User: The target is dynein light chain from Mesangiospermae: MEEKDRRLARRPPLRRTRSASAPAPAIDELHLAAIAAGLNIRPRSADMAPAMQEKAFRFARRIVDSAGDRRPSPTQIALALKKEFDSSYGLAWHCVVGKSFGSFLTHSPGGFVYFSLDGLSLLLFKTEVRPVAAK

The starting nanobody, numbered sequentially along its chain: QVQLQESGGGLVQPGGSLRLSCAASGFTFSDYAMRWYRQAPGEEREFVAFIFIIGDVTNYADSVKGRFTISRDNGKNTLYLQMNSLKPEDTAVYFCVAVDEDKRESWGQGTQVTVSS

Expert: All structures and outcomes here come from computational prediction, and real binding may differ.

User: The first step is D56E. In CDR2, Asp56 packs on the target's Leu79 and forms a salt bridge with its Lys83. What happens?

Expert: Predicted binding is improved, and the swap enters the parent sequence. Glu56 keeps both contacts; its extra methylene may let the carboxylate reach the lysine more comfortably.

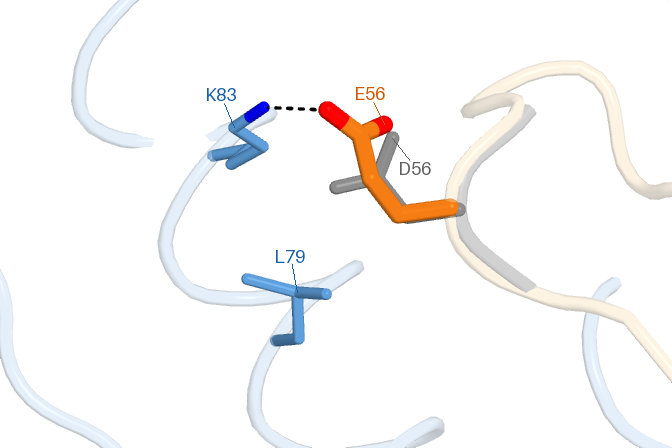
D56E beside target Leu79 and Lys83, with the old side chain gray, the new one orange and target residues blue. Here and below, any dashes link polar atoms that lie close in one sampled model; a bond that most other predictions lack is treated as absent in the text.

User: What about N59D? CDR2's Asn59 hydrogen-bonds to the backbone of target loop residues Arg70 and Arg71, and rests against Arg70.

Expert: This is computed to be unfavorable. Asp59 forms a salt bridge with Arg70, but the backbone bonds disappear, as does binder Asp62's bridge to that arginine. The new charge probably just competes for an existing partner.

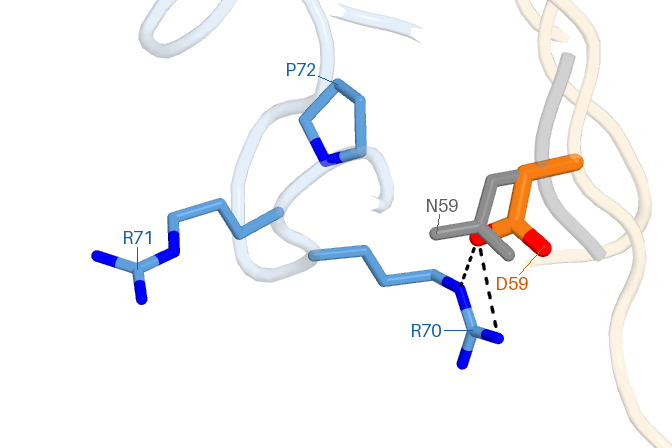
N59D with target Arg70, Arg71 and Pro72.

User: And I53Y? Ile53, also in CDR2, lies against the target's helical Phe59 and Arg62.

Expert: Predicted binding is greatly reduced. Tyr53 touches the same pair, but the binder's Phe52 loses target Ser66 and Ala80, suggesting that the bulky ring displaces its neighbor.

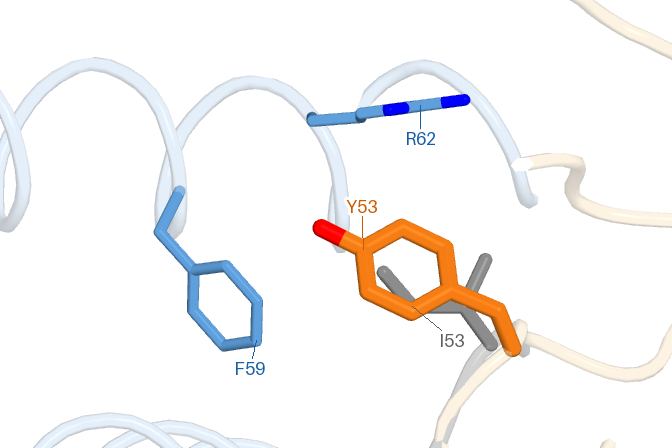
I53Y with target Phe59 and Arg62.

User: Phe52 itself contacts target Phe59, Arg62, Ile63, Ser66 and Ala80. How does F52W fare?

Expert: It is expected to be a much weaker binder. Trp52 misses Ala80, while target Arg62 loses its packing with binder Ile53 and its salt bridge with Glu101. The indole seems too large to seat between these helices.

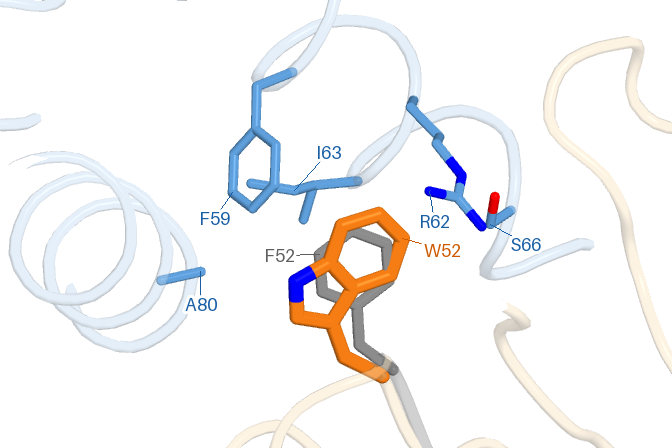
F52W with target Phe59, Arg62, Ile63, Ser66 and Ala80.

User: Next is F50L, where CDR2's Phe50 covers the target's Ser66 and Ala67.

Expert: The swap is predicted to be strongly deleterious. Leu50 reaches only Ala67, and binder residues 52, 59 and 99 each lose a contact. The broad ring likely supports the surrounding interface.

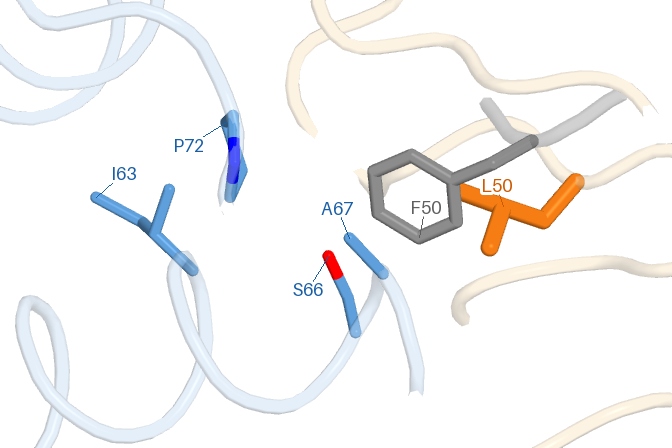
F50L with target Ile63, Ser66, Ala67 and Pro72.

User: What of Y32L with D100S? CDR1's Tyr32 grazes target Arg62, and CDR3's Asp100 makes no consistent contact.

Expert: The pair is computed to be favorable and joins the parent sequence. Both new residues only brush Arg62, and binder Glu101 loses its salt bridge there. The contacts don't explain the gain, and neither swap can be credited alone.

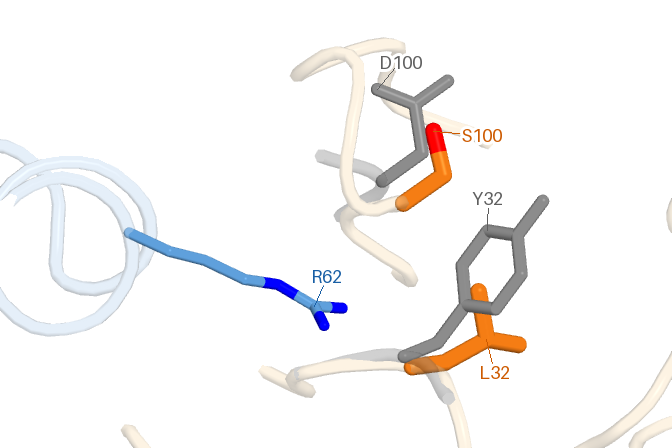
Y32L and D100S with target Arg62.

User: Now V99T with S100E, in CDR3. Val99 sits against target Ser66, while Ser100 skims Arg62.

Expert: Predicted binding is reduced. Thr99 leaves Ser66, both new residues merely graze Arg62, and binder Phe52 and Asn59 each lose a contact. Weaker nonpolar packing may contribute, though either swap could be responsible.

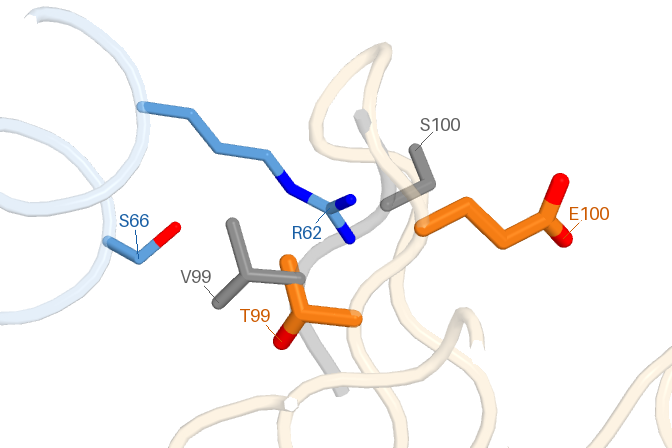
V99T and S100E with target Arg62 and Ser66.

User: What does S100G do to that faint contact between Ser100 and target Arg62?

Expert: It is predicted to be neutral, so serine stays. Gly100 is equally peripheral, suggesting that the hydroxyl contributes little.

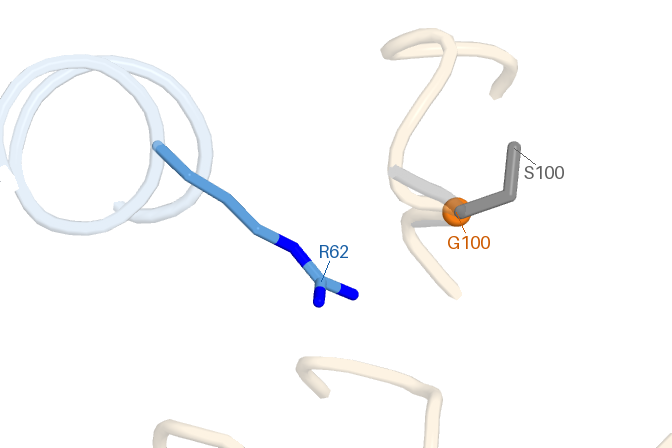
S100G with target Arg62.

User: And K103R? CDR3's Lys103 packs against the target's Asp65 and forms a salt bridge with it.

Expert: Predicted binding is essentially unchanged, and lysine remains. Arg103 makes the same contacts, so either positive side chain appears adequate.

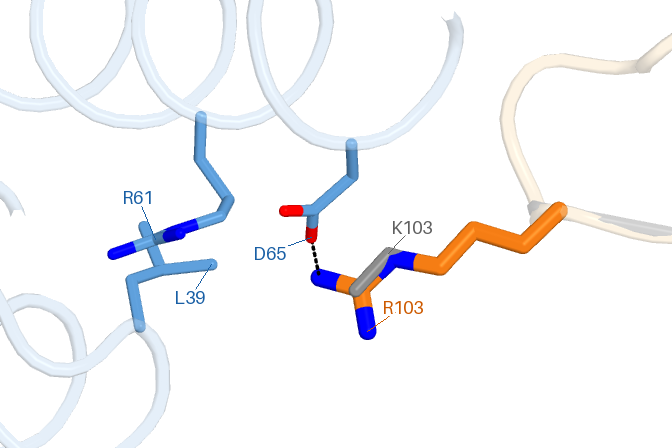
K103R with target Leu39, Arg61 and Asp65.

User: How about N59W, replacing the asparagine bonded to the backbone of target Arg70 and Arg71?

Expert: This design is expected to be a weaker binder. Trp59 spreads over target Ala67, Arg70, Arg71 and Gln76 without those hydrogen bonds, and binder Val57 shifts from Pro72 and Gln76 to Leu79. The added surface apparently cannot compensate.

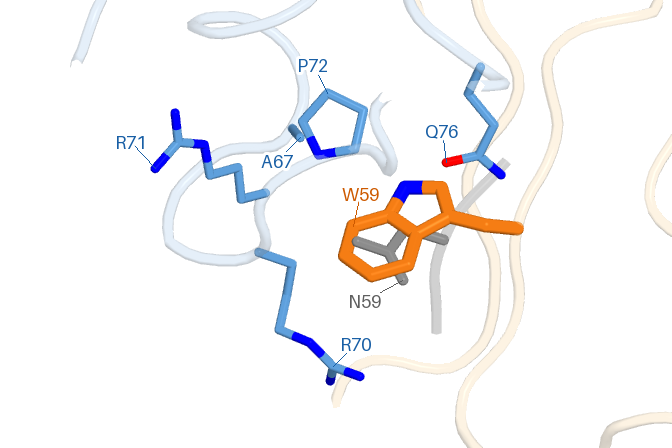
N59W with target Ala67, Arg70, Arg71, Pro72 and Gln76.

User: Consider D31Y with I54V. CDR1's Asp31 hydrogen-bonds through its backbone to target Arg62; CDR2's Ile54 touches target Phe59 and Ala80.

Expert: Together they are computed to be unfavorable. Tyr31 preserves the backbone bond, while the shorter Val54 retains only Ala80. Losing Phe59 is a plausible cause, but the swaps are not separated.

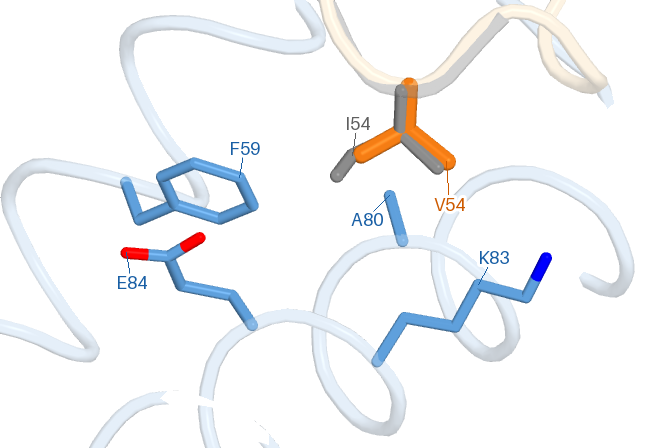
I54V with target Phe59, Ala80, Lys83 and Glu84.

User: What about F52Q with N59D? Phe52 nestles between the target's helices, and Asn59 binds its loop backbone.

Expert: Predicted binding is sharply reduced, with no reliable bound arrangement to read contacts from. N59D is already computed to be unfavorable alone, and polar glutamine probably fills the aromatic site poorly.

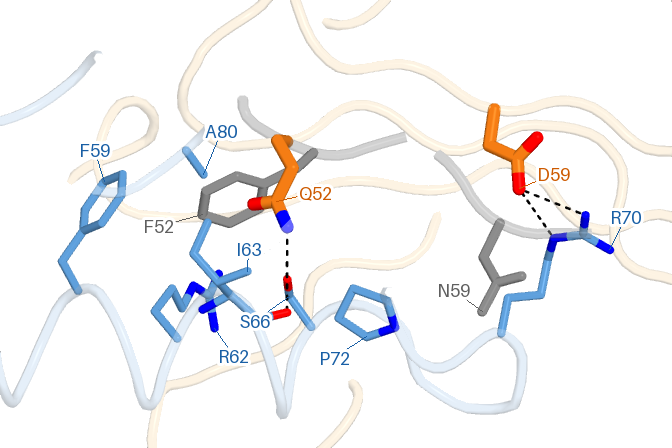
F52Q and N59D with target Phe59, Arg62, Ile63, Ser66, Arg70, Pro72 and Ala80.

User: And S100A, at the serine that skims target Arg62?

Expert: The swap is predicted to be neutral and is not kept. Ala100 hardly meets Arg62 either, although binder Phe50 gains target Pro72. Small residues seem interchangeable here.

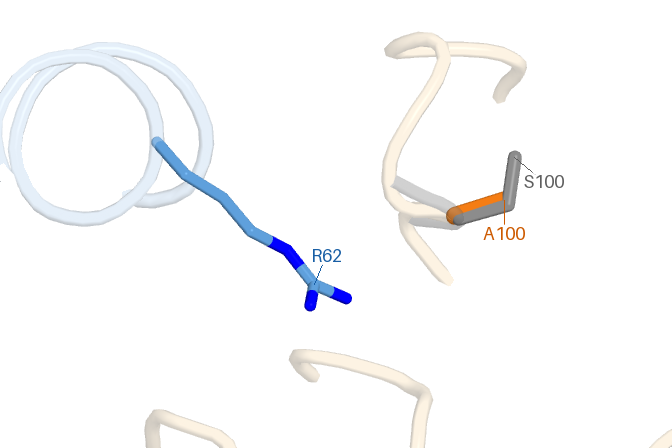
S100A with target Arg62.

User: What does F52W do now that the parent sequence includes Y32L and D100S? Phe52 still spans target Phe59, Arg62, Ile63, Ser66 and Ala80.

Expert: It is computed to be strongly unfavorable again. Trp52 misses Ala80, and binder Ile53, Ile54 and Glu56 each lose packing. Arg35 and Val57 of the binder gain contacts, but the larger ring still seems to unsettle CDR2.

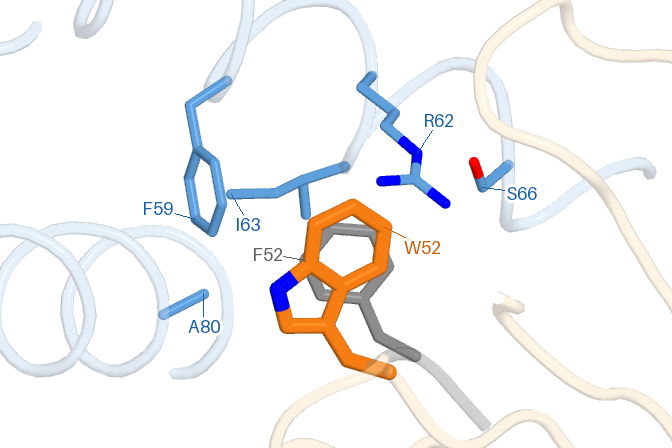
F52W with target Phe59, Arg62, Ile63, Ser66 and Ala80.

User: And N59S? Asn59 still leans on target Arg70 and bonds to the backbone there and at Arg71.

Expert: This is predicted to be beneficial and is carried forward. Ser59 keeps the packing and backbone bond at Arg70. Framework residues Tyr37 and Phe47 gain a hydrogen bond and packing, respectively, with target Asp69, and binder Phe50 reaches Pro72. A smaller, uncharged polar residue may let the target loop settle closer.

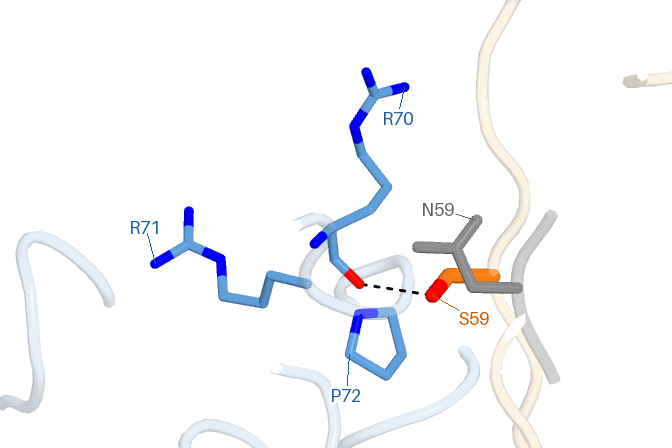
N59S with target Arg70, Arg71 and Pro72.

User: Which design is best overall, and what does this target want?

Expert: The best combines Y32L, D56E, N59S and D100S, and is expected to be a much stronger binder than the start: QVQLQESGGGLVQPGGSLRLSCAASGFTFSDLAMRWYRQAPGEEREFVAFIFIIGEVTSYADSVKGRFTISRDNGKNTLYLQMNSLKPEDTAVYFCVAVSEDKRESWGQGTQVTVSS

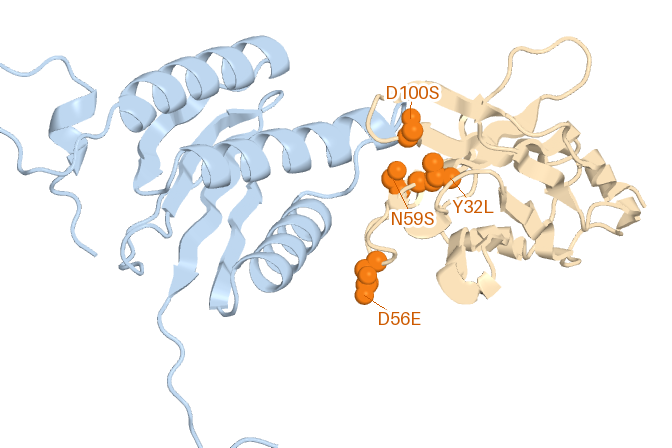
The final complex, with the target pale blue, the binder pale orange and the changed side chains as orange spheres.

The predictions favor a closely fitted hydrophobic CDR2: phenylalanines at binder positions 50 and 52 and isoleucines at 53 and 54, covering the target's helices around Phe59, Ile63, Ala67 and Ala80. The evidence for Ile54 is less direct, since it changes only in a pair.

Around this core, they favor glutamate at binder position 56 for target Lys83, a positive residue at 103 for target Asp65, and serine at 59 for the backbone of target Arg70. Position 100 tolerates serine, glycine or alanine. They disfavor larger rings at 52 or 53, leucine at 50, and aspartate or tryptophan at 59.